Designing a nanobody against outer dynein arm-docking complex subunit 4

The target is outer dynein arm-docking complex subunit 4 from Sauria, possibly a single domain of it: PGLGMAAVPVGTFPGFMTEGTLLYRRGEYGKALACFDNALKLRAEDKHCLVARSKCYLRLGDMENSLKDAEASLQNDKTFPKVNAHSFPFCLMGN

The starting nanobody, numbered sequentially rather than by an antibody scheme, is: QVQLQESGGGLVQAGGSLRLSCAASGNRSLLYLMGWYRQAPGKEREFVAAIFRSGIAGYADSVKGRFTISRDNAKNTVYLQMNSLKPEDTAVYYCASGLNKYWGQGTQVTVSS

Predicted starting complex, target first:
């Protein structure tokens, strides 16, 4: 294998995000959730990680925690008055 | 269990204002995110605005700058202040919660030109 790609270090924020995203795509939402939990321990309030964990909670049927993470992902967004239907977390609802 | 009751609809001339209210009762976790939708005759129901318990709010592009959603958590009531109304705002307005599992009966808003 001569790909030459640098490995993502174990126990890092990018490492947890990468592993969690892969697990989510495979439908392993509980394991993905654990990865995003670890990522948030390293970078609390990270918007992208909160969105990812919110999606895990939604898939697991935990509406309350899904909504709390979605809300937290928006709290540092100084442009929230301009949020439209496409960027608001209603895409997390089961349409 | 959630119960939602809208009020405040009516007939208004273009350029005018109305304030809708949604009185809610039931499981507090199901009232965490509440919103307003509307449906005009012959059209699909569309999103208008929504607000989290914290007050963080979002709006459809068609109403930004004209409509303001707010809530009074002590009264479990959500409001939609509608200013600069246009005939195309004519619709039945619905309050929703519980990831759109619970809906009120709707209140008619008619904007005449």
């Amino acid at each position: 294998p001569g790909l030459g790609m640098a490995a993502v270090p174990v126990g890092t924020f990018p490492g947890f995000m990468t592993e969690g995203t892969l697990l989510y795509r495979r439908g392993e939402y509980g394991k993905a959730l654990a990865c995003f939990d670890n990522a948030l321990k390293l970078r609390a309030e990270d918007k992208h990680c909160l969105v990812a964990r919110s999606k895990c909670y939604l898939r697991l049927g935990d509406m309350e925690n899904s909504l709390k993470d979605a809300e937290a992902s928006l709290q540092n967004d100084k442009t929230f008055p301009k949020v439209n239907a496409h960027s608001f977390p209603f895409c997390l609802m089961g349409n | 269990q959630v119960q939602l009751q809208e009020s405040g609809g009516g007939l208004v001339q273009a350029g005018g204002s109305l304030r809708l209210s949604c009185a809610a009762s039931g499981n507090r976790s199901l009232l965490y995110l509440m919103g307003w939708y509307r449906q005009a005759p012959g059209k699909e129901r569309e999103f208008v605005a929504a607000i989290f318990r914290s007050g963080i709010a979002g709006y459809a592009d068609s109403v930004k700058g004209r409509f303001t959603i707010s809530r009074d958590n002590a009264k479990n009531t959500v409001y939609l202040q509608m200013n600069s109304l246009k005939p195309e705002d004519t619709a039945v307005y619905y309050c929703a919660s519980g990831l759109n599992k619970y809906w009120g009966q709707g209140t008619q808003v008619t904007v005449s030109s």

All structures and binding effects here come from computer prediction, not from experiments.

What happens when the binder's CDR2 takes F to E at position 52? Computed binding goes down sharply. In the parent, the best design so far, F52 lies against the target's L67, E71, L74 and F88, whereas the variant has no reliable placement. A carboxylate probably suits neither the greasy surface nor the negative charge of E71.

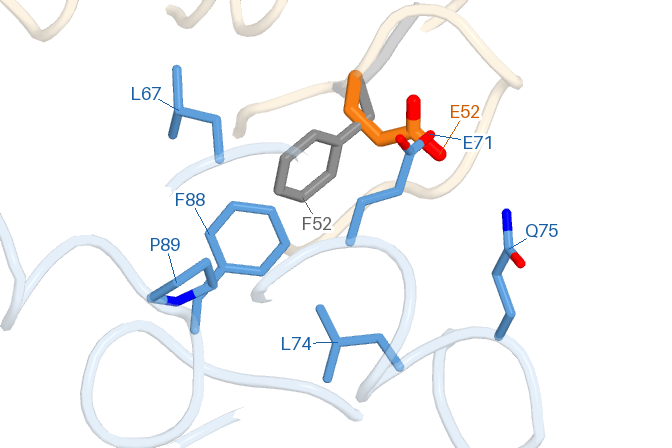
F to E at position 52 is overlaid on the parent's pose near L67, E71, L74 and F88, with the old side chain gray, the new one orange and target residues blue. Only one of the repeated predictions is pictured each time, with dashes for its possible hydrogen bonds; a bond that most other predictions lack is treated as absent in the text.

How does L to V at position 99, in CDR3, compare? Predicted affinity is about the same. Valine keeps leucine's contact with the target's M63 and adds L67 and L92, while the binder's Y37 reaches M93. Either hydrophobic side chain seems adequate, and the parent keeps leucine.

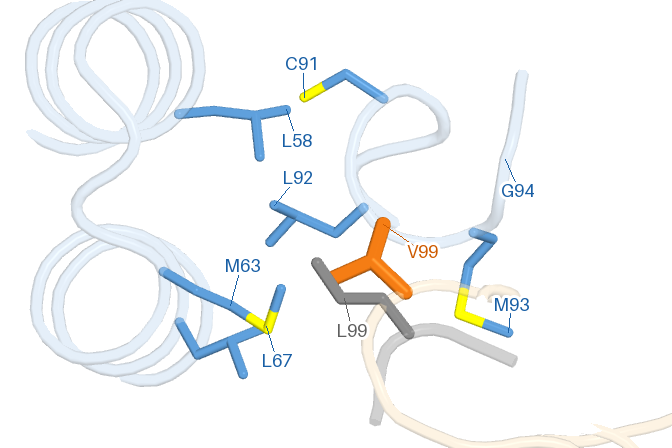
L to V at position 99 is shown with target M63, L67 and L92.

What does S to T at position 54, in CDR2, do? It is predicted to destabilize the complex. Serine hydrogen-bonds to the target's E71, but with threonine the docking becomes uncertain. Both carry a hydroxyl, so the added methyl may crowd the site or misdirect that group.

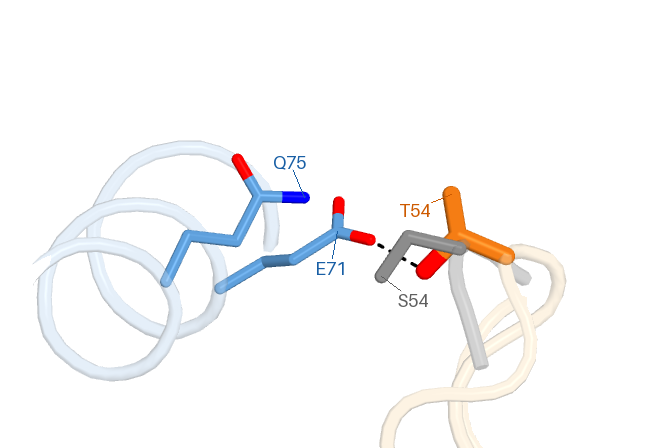
S to T at position 54 is shown with target E71 and Q75.

What follows from N to F at position 100, in CDR3? This variant is expected to be a weaker binder. Asparagine only grazes the target's M93, and phenylalanine yields no dependable pose. The ring may be too bulky, though so faint a contact explains little.

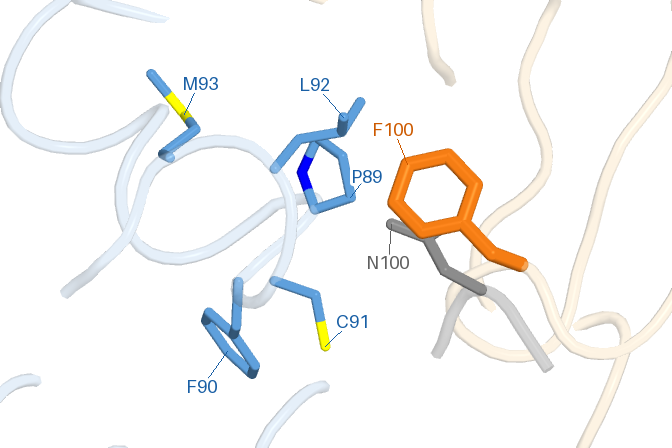
N to F at position 100 is shown with target F90, L92 and M93.

How does CDR1 respond to Y to H at position 32? Computed binding holds roughly steady. Tyrosine rests on the target's L67, K68 and E71 and hydrogen-bonds to E71. Histidine retains that bond and the L67 contact, although the pose moves and the binder's F52 leaves L67. A ring that donates a hydrogen bond may be enough, and tyrosine stays.

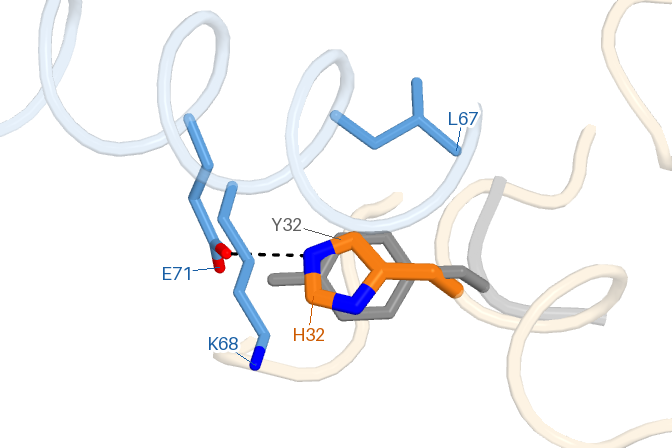
Y to H at position 32 is shown with target L67, K68 and E71.

And Y to E at position 32? Predicted affinity is lower. No trustworthy pose remains to replace tyrosine's contacts. Unlike tyrosine and histidine, charged glutamate cannot donate a hydrogen bond to the target's E71 and would probably repel it.

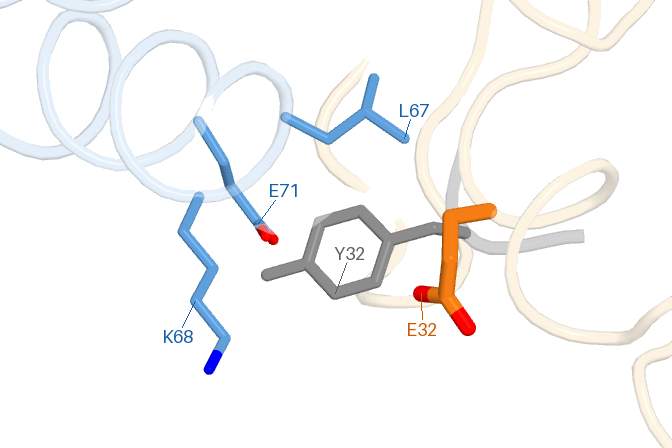
Y to E at position 32 is shown with target L67, K68 and E71.

What is the effect of Y to N at position 59, in CDR2? The predicted stability of the complex hardly changes. Tyrosine only brushes the target's V83, N84 and A85, and asparagine makes no consistent contact. This side chain apparently contributes little, and the parent is retained.

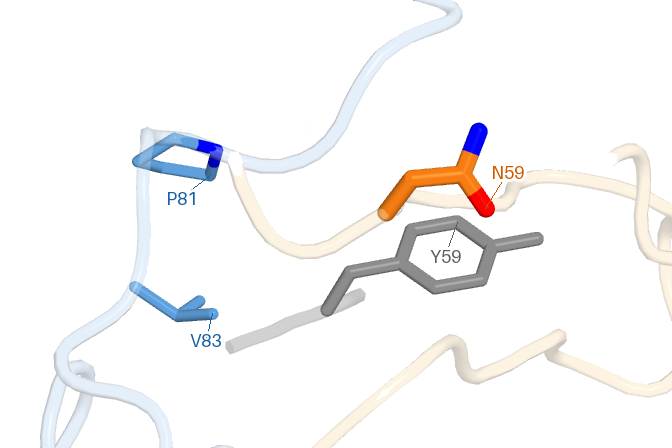
Y to N at position 59 is shown with target P81 and V83.

What about G to L at position 58, also in CDR2? The swap is predicted to stabilize the complex. Glycine scarcely reaches the target's V83 and F88, while leucine packs against both and against L92, plausibly filling a hydrophobic gap. The binder repositions: its S29 hydrogen-bonds to E64, its Y37 bonds to the backbone of F88 and its F47 meets V83, though its F52 leaves F88. This variant becomes the parent.

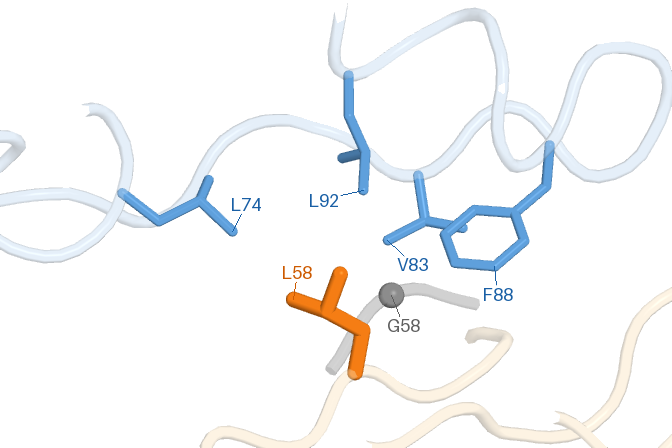
G to L at position 58 is shown with target L74, V83, F88 and L92.

How does the new parent take F to Y at position 52? Predicted affinity is far lower. Tyrosine still touches the target's L67, E71 and L74 but misses L92. The pose changes, costing the binder its S29 and Y37 hydrogen bonds and the contact of its L33 with F88. The extra hydroxyl may be hard to accommodate against a largely nonpolar surface.

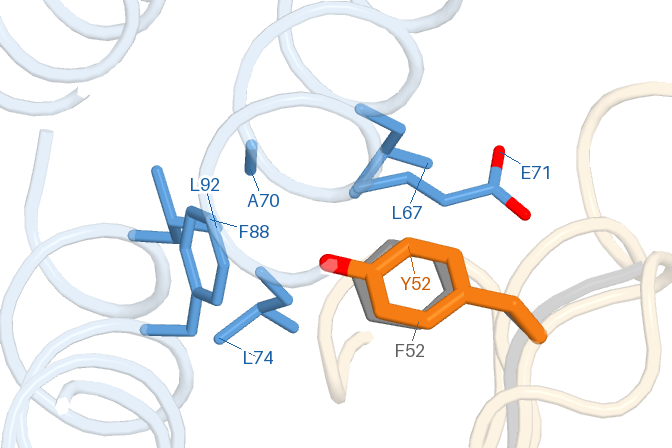
F to Y at position 52 is shown with target L67, E71, L74 and L92.

What comes of S to D at position 29, in CDR1? Computed binding goes down. Serine hydrogen-bonds to the target's E64, whereas aspartate puts a second negative charge beside it. Repulsion is the likely cause, and as the binder shifts, its Y32 leaves K68, its F47 leaves V83 and its Y37 loses the bond to F88.

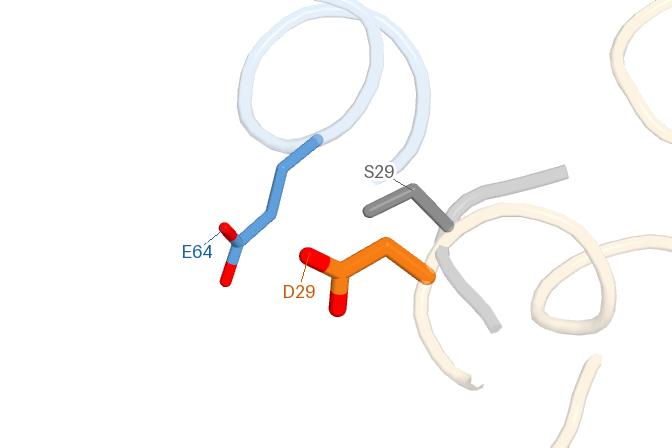
S to D at position 29 is shown with target E64.

Where does S to V at position 54 lead? A much weaker binder is expected. Serine's bond to the target's E71 is no longer possible, and no convincing pose emerges. Valine is branched like threonine but also lacks the hydroxyl, which may explain the steeper predicted drop.

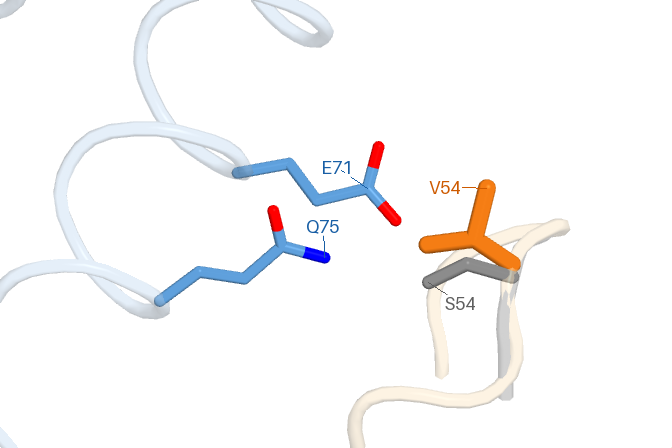
S to V at position 54 is overlaid on the parent's pose near target E71 and Q75.

How does R to K at position 53, in CDR2, fare? It is predicted to destabilize the complex. Arginine forms a salt bridge with the target's E64, while lysine merely skims E71. The pose moves, the binder's S29 and Y37 lose their hydrogen bonds and its L33 leaves F88. Arginine's reach and broad charged tip seem to matter beyond charge alone.

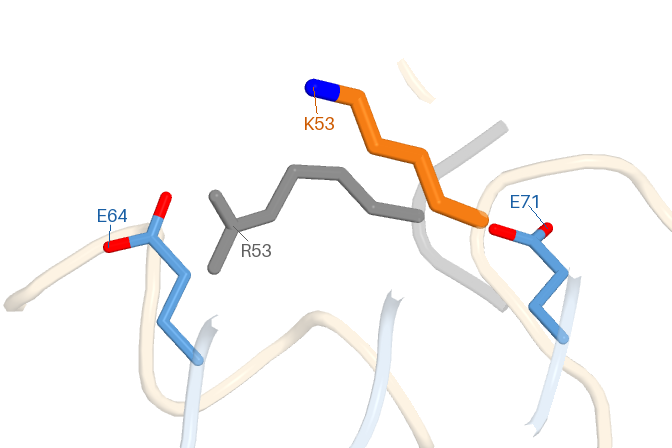
R to K at position 53 is shown with target E64 and E71.

What happens with L to S at position 33, in CDR1? Computed binding falls steeply. Leucine nestles against the target's L67, F88 and P89, and the serine variant cannot be placed with confidence. A small polar side chain probably leaves this hydrophobic patch unfilled.

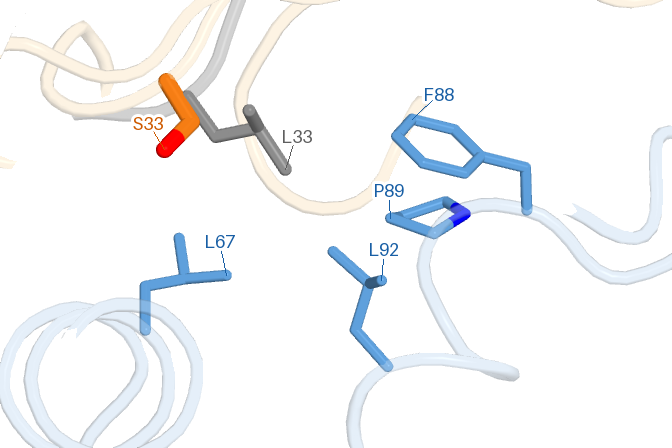
L to S at position 33 is overlaid on the parent's pose near target L67, F88 and P89.

What does F to N at position 52 do? Predicted affinity is much lower. Phenylalanine covers the target's L67, E71, L74 and L92, but asparagine gives no reliable pose. Since it carries no charge, the result suggests that losing the nonpolar ring is costly in itself.

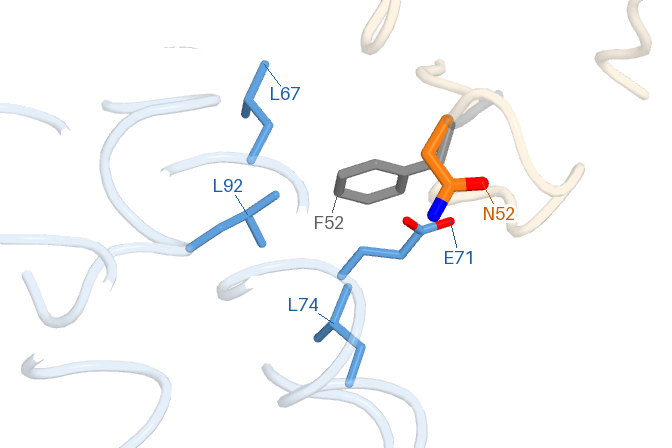
F to N at position 52 is overlaid on the parent's pose near target L67, E71, L74 and L92.

What results from I to K at position 56, in CDR2? This is expected to be a much stronger binder. Isoleucine touches the target's Q75, whereas lysine lies along L74. In the framework, the binder's Y37 gains packing on A85 and F88, and its E44 hydrogen-bonds to N84. Its S29 bond to E64 goes, as do the contacts of L33 with F88 and F47 with A85. Positive charge may suit the nearby acidic helix, but no salt bridge appears, and the contacts do not fully explain the gain. This variant is the new parent.

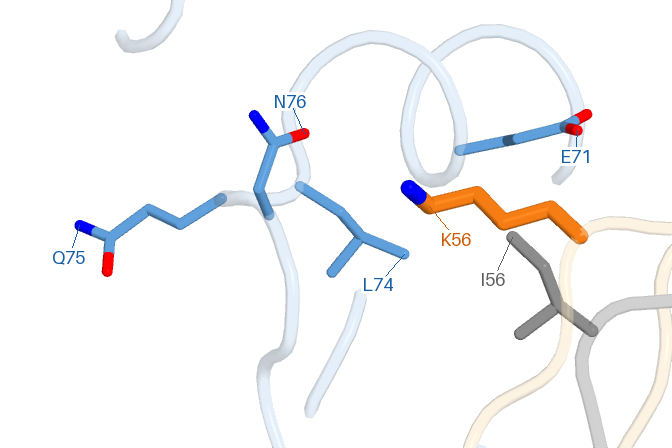
I to K at position 56 is shown with target E71, L74 and Q75.

With L58 and K56 in the binder, how does F to Y at position 52 turn out? Computed binding drops sharply. Phenylalanine now touches just the target's E71 and L74, yet tyrosine leaves the docking unresolved. The hydroxyl appears unwelcome in both backgrounds.

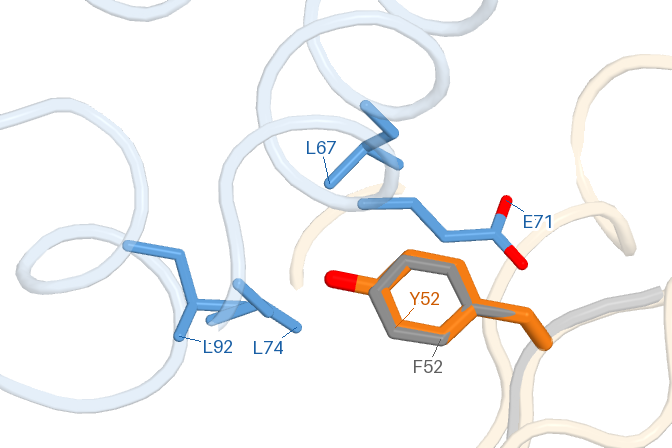
F to Y at position 52 is overlaid on the parent's pose near target L67, E71 and L74.

What about S to K at position 54? Predicted affinity is lower. Lysine packs on the target's E71 and bonds to it through the backbone, replacing serine's side-chain bond without forming a salt bridge. The binder's K56 also reaches E71 and its F52 regains L67, but its L33 leaves P89 and its D61 loses T79 and F80. Taken with threonine and valine, this suggests a site that prefers a small, unbranched donor.

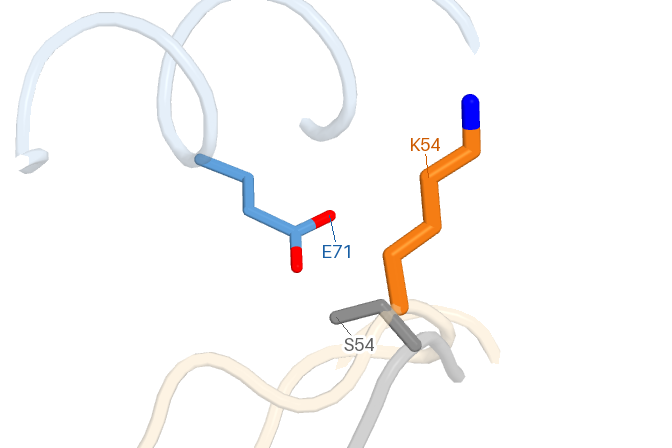
S to K at position 54 is shown with target E71.

What is the effect of L to G at position 58, restoring the starting residue? The swap is predicted to destabilize the complex severely. Leucine spans the target's L74, F80, F88 and L92, while glycine hardly reaches F80. In the altered pose, the binder's F52 picks up F80 and F88 and its F47 meets A85, but its Y37 loses A85 and F88 and its Y32 leaves E64. Leucine's hydrophobic bulk appears important with K56 present too.

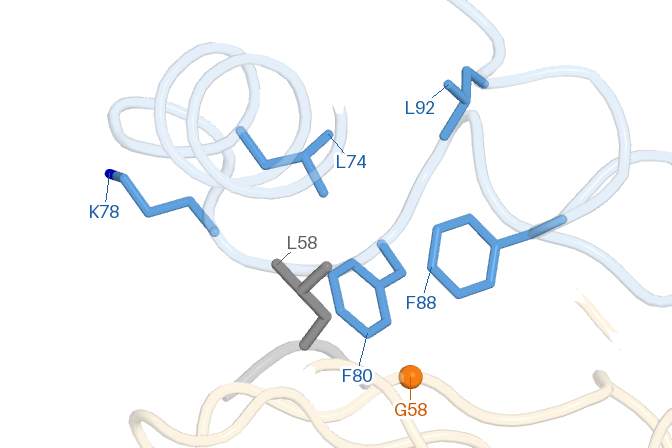
L to G at position 58 is shown with target L74, F80, F88 and L92.

The best design carries G to L at position 58 and I to K at position 56. It has a confidently modelled interface and far higher predicted affinity than the start: QVQLQESGGGLVQAGGSLRLSCAASGNRSLLYLMGWYRQAPGKEREFVAAIFRSGKALYADSVKGRFTISRDNAKNTVYLQMNSLKPEDTAVYYCASGLNKYWGQGTQVTVSS

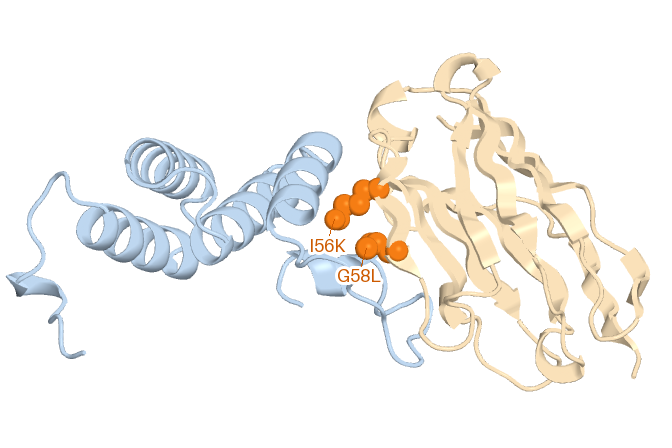
The final complex shows the target in pale blue, the binder in pale orange and the changed side chains as orange spheres.

Against this target, the predictions favor hydrophobic side chains over the surface formed by L67, L74, F80, F88, P89 and L92: leucine at binder positions 33 and 58, and phenylalanine at 52. Position 99, by the target's M63, accepts leucine or valine. Facing the acidic E64 and E71, they favor serine at 29 and 54, arginine at 53 and a hydrogen-bonding ring at 32, with lysine nearby at 56. The binder's Y37, E44, F47 and D61, none of them varied, hold the target's loop from T79 to F88. The predictions argue against acidic residues at 29, 32 and 52, polar groups at 33 and 52, side chains larger than serine at 54, lysine at 53, glycine at 58 and phenylalanine at 100.